A binder for this site on a probable 4-hydroxybenzoyl CoA thioesterase from Pseudomonadota has to satisfy two kinds of chemistry at once. An exposed strand edge offers backbone hydrogen bonds, while the surface beside it is rich in nonpolar side chains and bordered by charges. The starting design, a 63-residue minibinder, meets the edge with its first strand and the neighboring surface with a loop and its first helix. All structures and outcomes here are computed rather than measured, so read every effect on binding as a prediction.

Target sequence: MTQHPDSDTAREAARFVVERRVRFEDCDPAGIVFFPNYLRMLNSVVEDWLESLGYPWTELVSVRRMGTPTAQLDTRFLAPSVFGETLRWELSIEKLGNASLVLNHLASGKDKPRLSARQVIVATSLDNHKSIAWPDDVRGAIARFMENRDA

Starting binder sequence: GEFTFRAEIGDEYSPELKKHMFKRFEEFFEELEEEIEENDDMELRAVNFDPDDNKVYFIIVIN

Co-folded model of the target and the binder:
């Protein structure tokens, strides 16, 4: 009864963590972050994450001739962010598909969460703009991250 | 293909900040619609602003 493999592997998803400071330019006249600037930060976290796996964006574009456009973005604006605070961004992988990836994002301030998002990206050829399978080495690196091997 | 965007604004935003956020969403989508009209390969579809439920969504179709 006591040895259930799922319970031994039921742990928090592996996470990539970076910080971003909210700058004056990120905020609108109401003094809170204007929502496209949250999305710009979110994209930068994805790029930093790929680089941490060994795949800087310049290599993906220049050598692999691939991009990862977003197909779906579901965002919850949980609390306003203001100039001068630091946001702790956490990225985890919900699902690794053949040509797609489902990411979860959480941006937190010092006291509480500010934004959560669920993002679907699709590996896409920059030559013909059609979806492609993840290259085997990239897929392997993502899978190792999900298993917490590189963290 | 399609790009879908959905957002929900939580209760930690005051009623006045929620109203501000919806106004900013509307302004953003008006600018986005103008840019899409300049691009024959794109179509803005299914735009919905639901302030009673604190939700917004839209779909961009890329041909």
């Amino acid at each position: 009864m006591t040895q259930h493999p799922d319970s031994d592997t039921a742990r928090e998803a592996a996470r990539f963590v970076v910080e971003r400071r909210v700058r004056f330019e990120d905020c609108d006249p109401a003094g809170i972050v204007f929502f496209p600037n949250y999305l710009r930060m979110l994209n930068s976290v994805v790029e930093d994450w790929l680089e941490s796996l060994g795949y800087p964006w310049t290599e993906l574009v220049s050598v692999r001739r691939m991009g990862t456009p977003t197909a779906q973005l579901d965002t919850r604006f949980l609390a306003p962010s203001v100039f001068g605070e630091t946001l702790r961004w956490e990225l985890s992988i919900e699902k690794l598909g053949n040509a797609s990836l489902v990411l979860n994002h959480l941006a937190s301030g010092k006291d509480k969460p500010r934004l959560s998002a669920r993002q679907v990206i699709v590996a896409t050829s920059l030559d013909n703009h059609k979806s492609i399978a993840w290259p085997d080495d990239v897929r392997g690196a993502i899978a190792r991250f999900m298993e917490n091997r590189d963290a | 293909g399609e790009f879908t965007f959905r957002a929900e604004i939580g209760d930690e935003y005051s009623p006045e900040l929620k109203k501000h956020m919806f106004k900013r969403f509307e302004e953003f989508f008006e600018e986005l619609e103008e840019e899409i009209e300049e691009n024959d390969d794109m179509e803005l579809r299914a735009v919905n602003f639901d302030p009673d439920d604190n939700k917004v969504y839209f779909i961009i179709v890329i041909n």

Every swap is made in the binder, and each design builds on the best design so far.

## Design 1

Relative to the starting design, p.Ala7Met/p.Glu8Phe/p.Leu17Ile is predicted to disfavor complex formation. On the binder's strand, Met7 keeps alanine's contact with target Phe77 and reaches target Phe35, while Phe8 retains its backbone hydrogen bonds and leans on target Arg76. In the helix, binder Ile17 gives up target Pro80, and binder Phe25 loses target Phe77. Added bulk on the strand may displace the helix, although no single swap can be blamed.

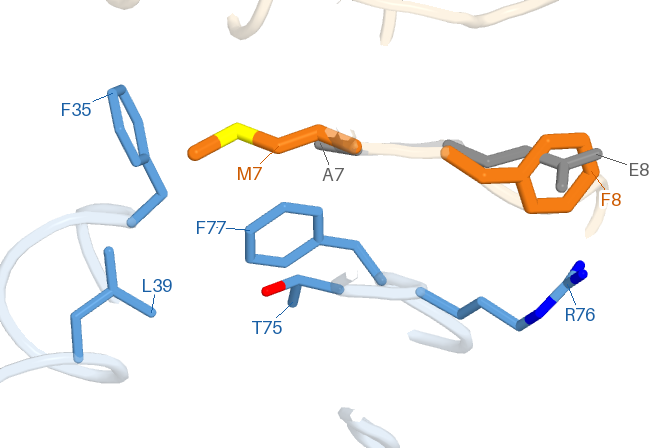
The swaps p.Ala7Met/p.Glu8Phe, with old side chains in gray, new ones in orange, and target residues including Phe35, Arg76 and Phe77 in blue. In every panel, a dashed line is a polar contact in that particular model; the text goes by what most predictions agree on, which may be fewer bonds.

## Design 2

After p.Glu2Gln/p.Glu8Asp/p.Tyr13Glu, the binder is expected to bind far more loosely. It cannot be placed on the target with confidence, so only the old contacts offer clues. Binder Tyr13, in the loop, originally covers target Phe77, Leu78, Ala79 and Pro80 and hydrogen bonds to that alanine's backbone. A carboxylate is plausibly a poor match for this nonpolar patch, though the strand swaps may contribute.

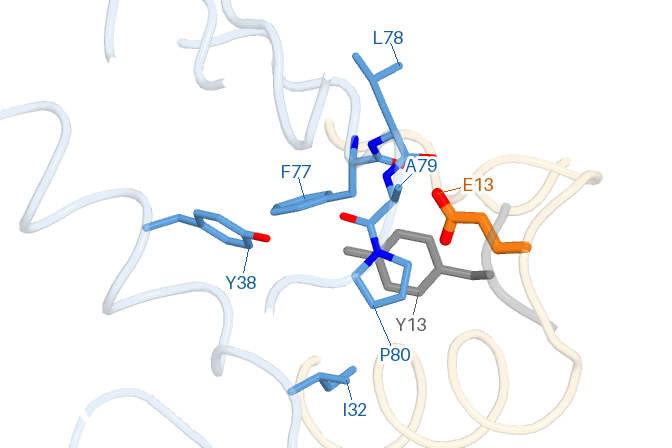
The swap p.Tyr13Glu, overlaid on the earlier pose beside target Phe77 through Pro80.

## Design 3

As a variant of the starting design, p.Ala7Gly is a stronger predicted binder. The methyl group of binder Ala7 rests on target Phe77, whereas glycine only grazes target Thr75 and Phe77. Nearby, binder Phe5 now reaches target Leu39, Thr75 and Phe77, although binder Phe3 loses target Ala71. Removing the methyl probably lets the strand settle closer, trading a small contact for broader aromatic packing. Gly7 is carried forward.

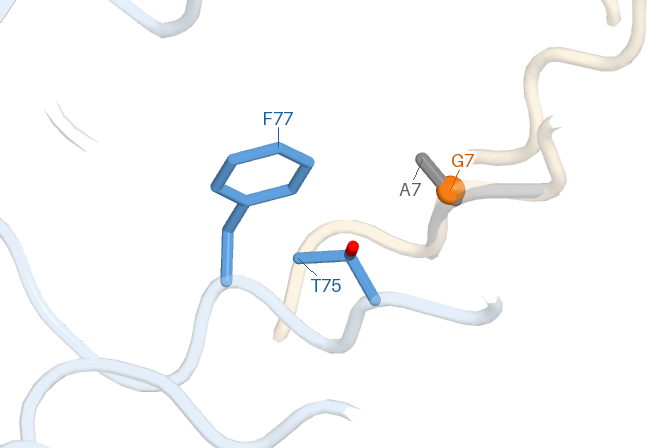
The swap p.Ala7Gly beside target Thr75 and Phe77.

## Design 4

Computationally, the binder carrying p.Thr4Ile binds comparably to the best design so far. Threonine and isoleucine make the same backbone hydrogen bonds with target Ala71 and Leu73. Both branch at the beta carbon, a shape that suits strands, which may explain the tolerance. The swap is not kept here.

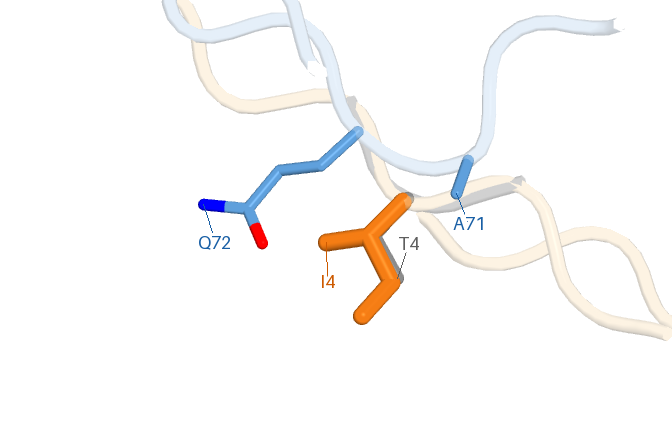
The swap p.Thr4Ile near target Ala71 and Gln72.

## Design 5

Should p.Phe25Ile be adopted, the target is predicted to be held more weakly. From the binder's helix, Phe25 spans target Phe35 and Phe77, but isoleucine reaches only the former. Binder Phe5 also loses target Leu39 and Phe77, and a new contact between binder Leu17 and target Ile32 apparently does not compensate. The ring seems to complete an aromatic cluster shared by the two proteins, and it stays.

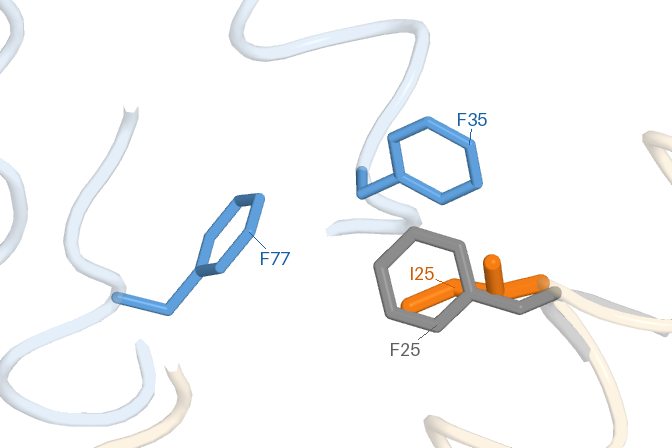
The swap p.Phe25Ile with target Phe35 and Phe77.

## Design 6

Relative to the best design so far, p.Thr4Ser/p.Ile9Phe/p.Tyr13Phe strongly disfavors the modeled complex. Binder Ser4 preserves the strand pairing, and binder Phe9 makes fuller contact with target Phe77. Binder Phe13 covers the same patch as tyrosine but has no hydroxyl to bond with the backbone of target Ala79. In the helix, binder Met21 leaves target Phe77, and binder Arg24 loses its salt bridge to target Asp28. Any of these losses could outweigh the added packing.

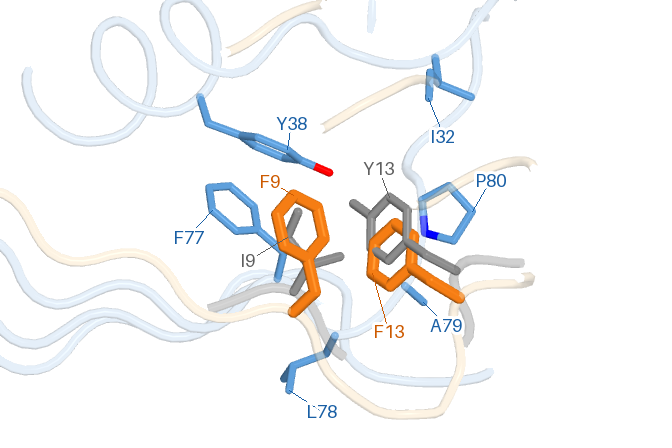
The swaps p.Ile9Phe/p.Tyr13Phe near target Phe77, Ala79 and Pro80.

## Design 7

After p.Thr4Ile/p.Arg24Asn/p.Phe28Val, the binder is expected to bind more tightly. At binder position 24, asparagine replaces the salt bridge to target Asp28 with a hydrogen bond and lies against target Phe35 as well as Phe34. Binder Val28 still touches both rings but gives up target Pro36. On the strand, binder Ile4 gains target Gln72, while binder Phe3 and Phe5 lose target Leu73 and Leu39, respectively.

Since p.Thr4Ile alone makes little difference, the smaller helix side chains may be what improves the fit, but their contributions are not isolated. All three swaps are carried forward with Gly7.

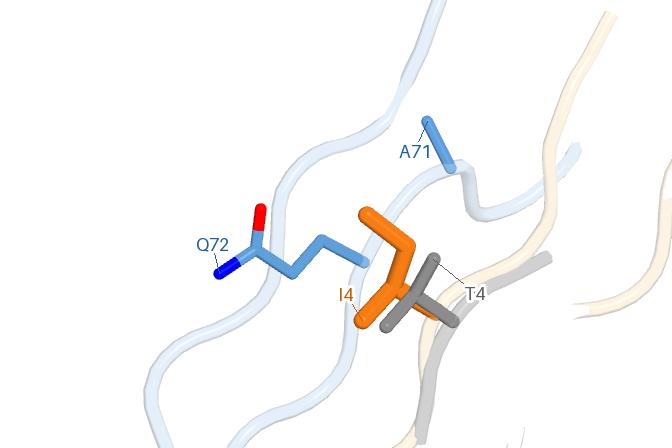
The swap p.Thr4Ile alongside target Ala71 and Gln72.

## Design 8

As a variant of the best design so far, p.Phe5Ile/p.Tyr13Met/p.Asn24Val is a much weaker predicted binder. No reliable bound arrangement emerges. The swaps remove the strand's ring from target Leu73, Thr75 and Phe77, the loop's ring from target Phe77 through Pro80, and a helix hydrogen bond to target Asp28. Disturbing all three regions together may leave too little to position the binder.

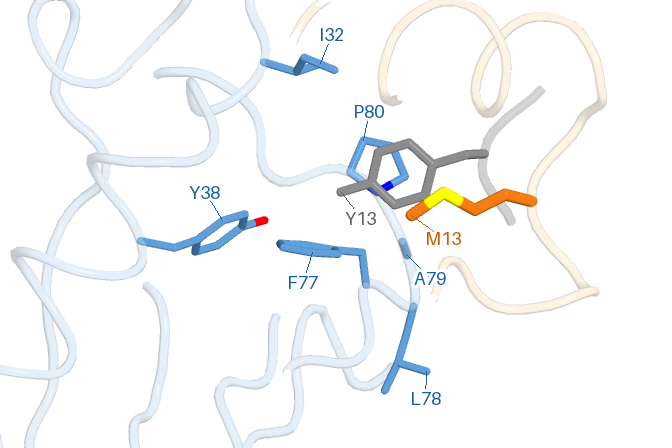
The swap p.Tyr13Met with target Ile32, Tyr38 and Phe77 through Pro80.

## Design 9

Computationally, the binder carrying p.Phe3Tyr/p.Arg6Met/p.Tyr13Phe binds far less favorably than the best design so far. Binder Tyr3 keeps target Thr70 and adds target Ala71, and binder Phe13 packs as tyrosine does. Binder Met6 retains the backbone pairing and still touches target Asp74, but cannot form arginine's salt bridge with it. That lost charge pair is a plausible cause, though the missing hydroxyl at binder position 13 may also matter.

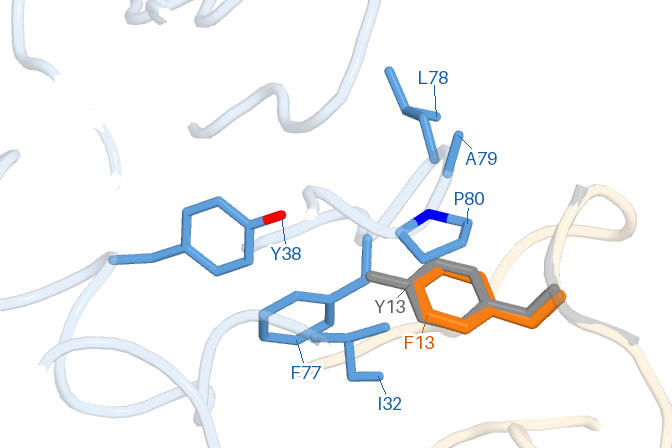
The swap p.Tyr13Phe beside target Phe77, Leu78, Ala79 and Pro80.

## Design 10

Should p.Ile9Leu be adopted, the target is predicted to be held about as tightly. At the end of the binder's strand, leucine sits against target Phe77, which isoleucine only brushes, and binder Val28 gains target Pro36. The extra contacts bring no evident benefit, so Ile9 stays in the binder.

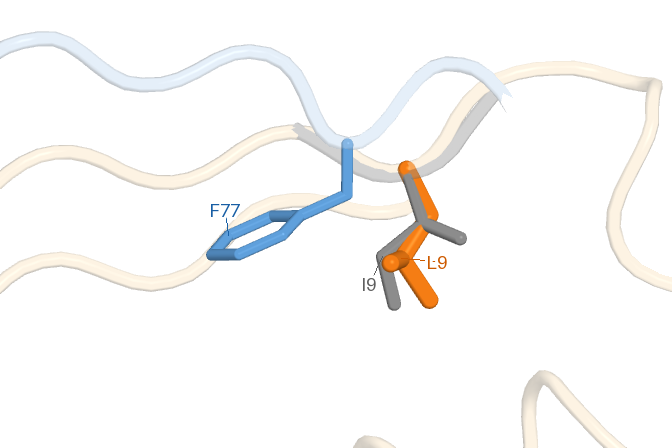
The swap p.Ile9Leu next to target Phe77.

## Design 11

Relative to the best design so far, p.Phe3His seems to leave predicted complex formation unaffected. Near the start of the binder's strand, phenylalanine lies against target Thr70, whereas histidine hydrogen bonds to that residue's backbone. The interactions may be of similar value, or the position may contribute little. Phenylalanine is retained.

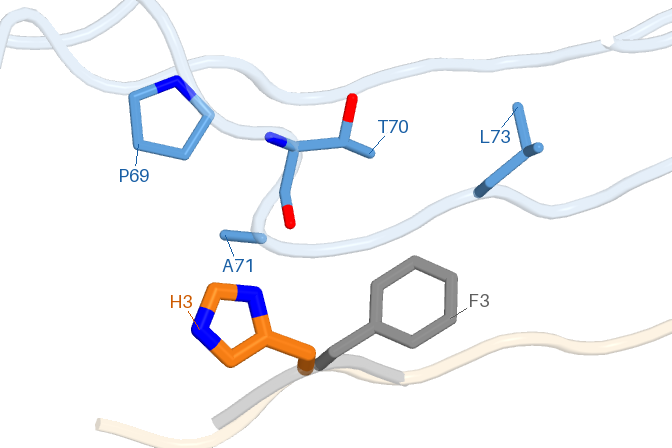
The swap p.Phe3His near target Pro69, Thr70, Ala71 and Leu73.

## Design 12

After p.Phe3Val/p.Asn24Ile/p.Phe25Leu, the binder is expected to bind much more loosely. Binder Val3 scarcely reaches target Thr70. Binder Ile24 still meets target Phe34 and Phe35 but offers no hydrogen bond to target Asp28, and binder Leu25 loses target Phe77, just as isoleucine does at that position. The helix swaps are the likelier causes, since they deprive a carboxylate of a polar partner and break up the aromatic cluster.

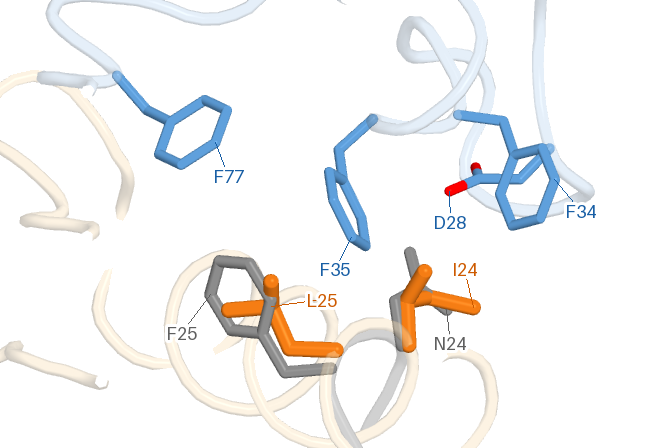
The swaps p.Asn24Ile/p.Phe25Leu with target Asp28, Phe34, Phe35 and Phe77.

## Design 13

As a variant of the best design so far, p.Phe3Trp is predicted to be about equally effective. Despite its size, tryptophan only skims target Thr70 and Ala71, while binder Phe29 picks up target Phe35. Together with the histidine result, this suggests that close packing at binder position 3 is dispensable. The swap is not kept.

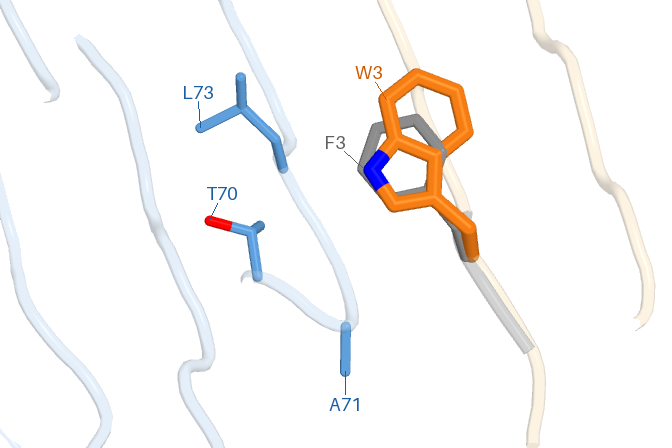
The swap p.Phe3Trp beside target Thr70, Ala71 and Leu73.

## Design 14

Computationally, the binder carrying p.Glu8Gln/p.Ile9Met/p.Glu12Pro binds far less favorably than the best design so far. Its placement on the target is too uncertain to interpret. Before the swaps, binder Glu8 and Glu12 form salt bridges with target Arg76 and Lys112, respectively, while binder Ile9 makes little contact. Removing both charges could be costly, and proline may also distort the loop by restricting its backbone.

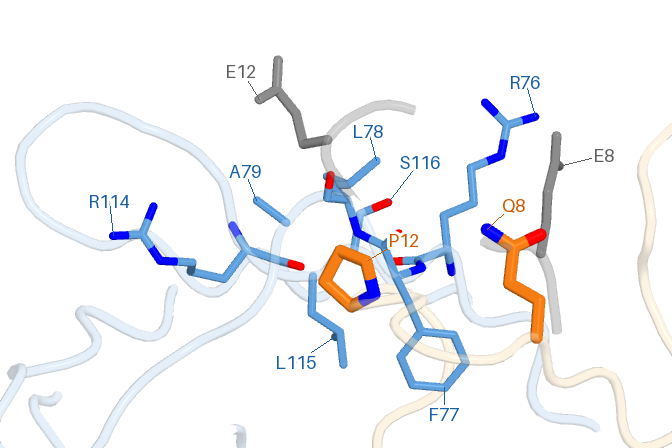
The swaps p.Glu8Gln/p.Glu12Pro, superimposed on the earlier pose near target Arg76 through Ala79.

## Design 15

Should p.Ile4Met/p.Leu17Ile/p.Val28Tyr be adopted, the target is predicted to be held far more weakly. Binder Met4 preserves isoleucine's contacts, but binder Ile17 again loses target Pro80 and only grazes target Ile32. Binder Tyr28 exchanges target Phe34 for Pro36, and binder Asn24 loses target Phe35. These changes suggest a less well seated helix, without showing which swap is responsible.

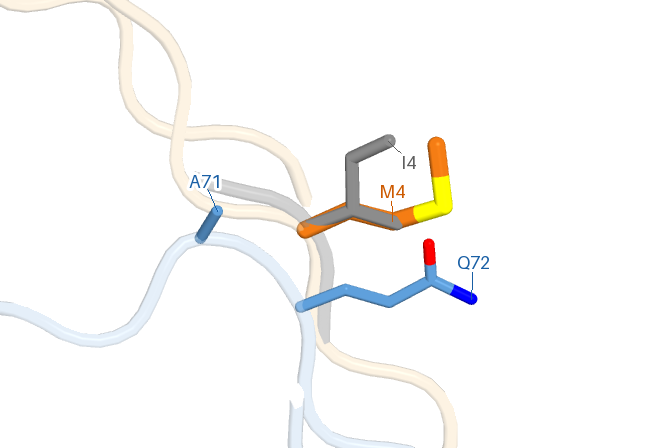
The swap p.Ile4Met near target Ala71 and Gln72.

## Design 16

Relative to the best design so far, p.Ile4Val leaves modeled complex formation essentially unchanged. Valine keeps the backbone bonds to target Ala71 and Leu73 but falls short of target Gln72, while binder Phe3 regains target Leu73. As with threonine, the backbone pairing appears to matter more than the choice of beta-branched side chain. Isoleucine stays.

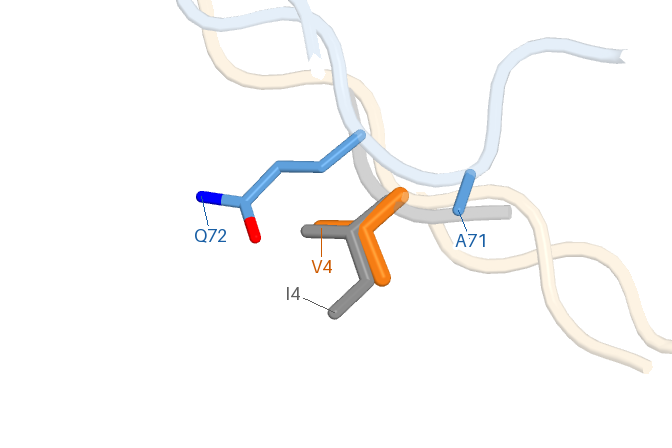
The swap p.Ile4Val with target Ala71 and Gln72.

## Design 17

After p.Gly7Thr, the binder is expected to bind far more loosely. Threonine hydrogen bonds to the backbone of target Thr75 and presses on target Phe77, both of which glycine hardly touches, so the contacts alone do not explain the loss. Crowding is a reasonable inference, because glycine also outperforms alanine, and the design with methionine here fares worse than its parent.

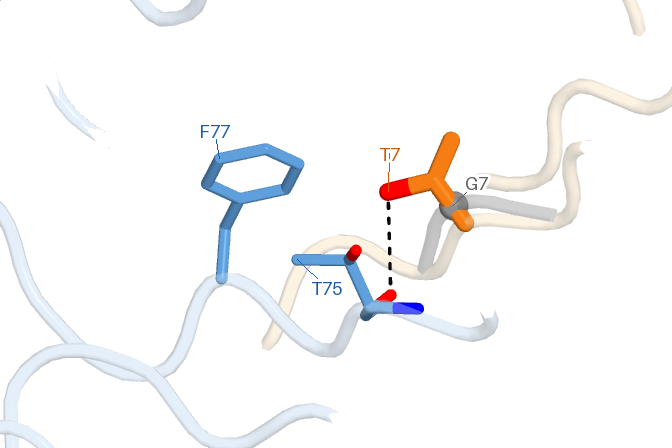
The swap p.Gly7Thr beside target Thr75 and Phe77.

## Design 18

As a variant of the best design so far, p.Phe5Tyr/p.Glu8Phe/p.Tyr13Ile is a much weaker predicted binder. Binder Tyr5 gains target Phe35 and a hydrogen bond to target Thr75, but leaves target Phe77. Binder Ile13 loses target Phe77 and Pro80. Binder Phe8 touches target Arg76 without pairing its charge, and binder Glu12 loses its salt bridge to target Lys112. Poorer packing and lost charge pairs probably share the blame.

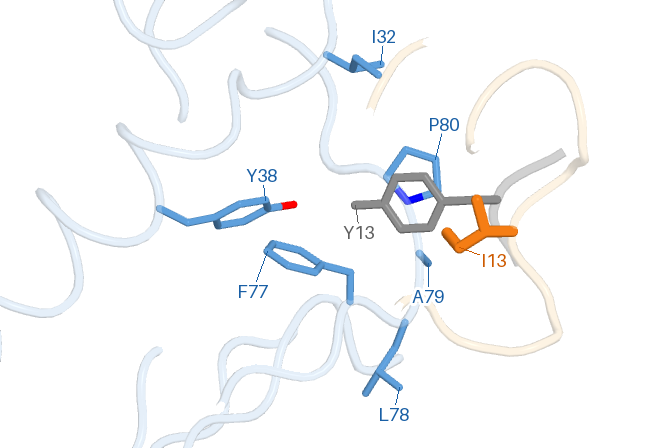
The swap p.Tyr13Ile near target Phe77, Leu78, Ala79 and Pro80.

## What the predictions favor

The best design overall is Design 7, which differs from the start by p.Thr4Ile/p.Ala7Gly/p.Arg24Asn/p.Phe28Val. It is predicted to bind far better than the starting design, and its interface is modeled with confidence.

Final binder sequence: GEFIFRGEIGDEYSPELKKHMFKNFEEVFEELEEEIEENDDMELRAVNFDPDDNKVYFIIVIN

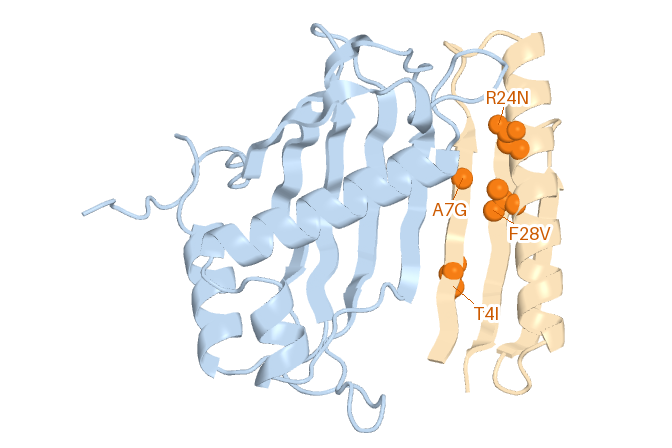
The whole final complex, with the target in pale blue, the binder in pale orange, and side chains that differ from the start as orange spheres.

The predictions favor a binder whose backbone at positions 4, 6, 8 and 10 pairs with the target's edge from Ala71 to Phe77. Glycine is preferred at binder position 7, apparently because space is tight. Binder position 3 accepts phenylalanine, histidine or tryptophan, position 4 accepts threonine, isoleucine or valine, and position 9 accepts isoleucine or leucine.

Around target Phe77, the favored binder side chains are the rings of Phe5, Tyr13 and Phe25, supported by Met21. Only Phe25 is tested alone, but every design that replaces Tyr13 fares far worse. Elsewhere on the helix, the favored design has Leu17 against target Pro80, polar His20 and Asn24 toward target Asp28, and a compact Val28 against target Phe34 and Phe35. Binder Arg6, Glu8 and Glu12 complement the charges of target Asp74, Arg76 and Lys112.

The predictions argue most directly against adding a side chain at binder position 7 or removing the ring at position 25. With less certainty, because the swaps come in groups, they also argue against replacing binder Tyr13 or Leu17, making position 24 nonpolar, or neutralizing the charged residues of the strand and loop.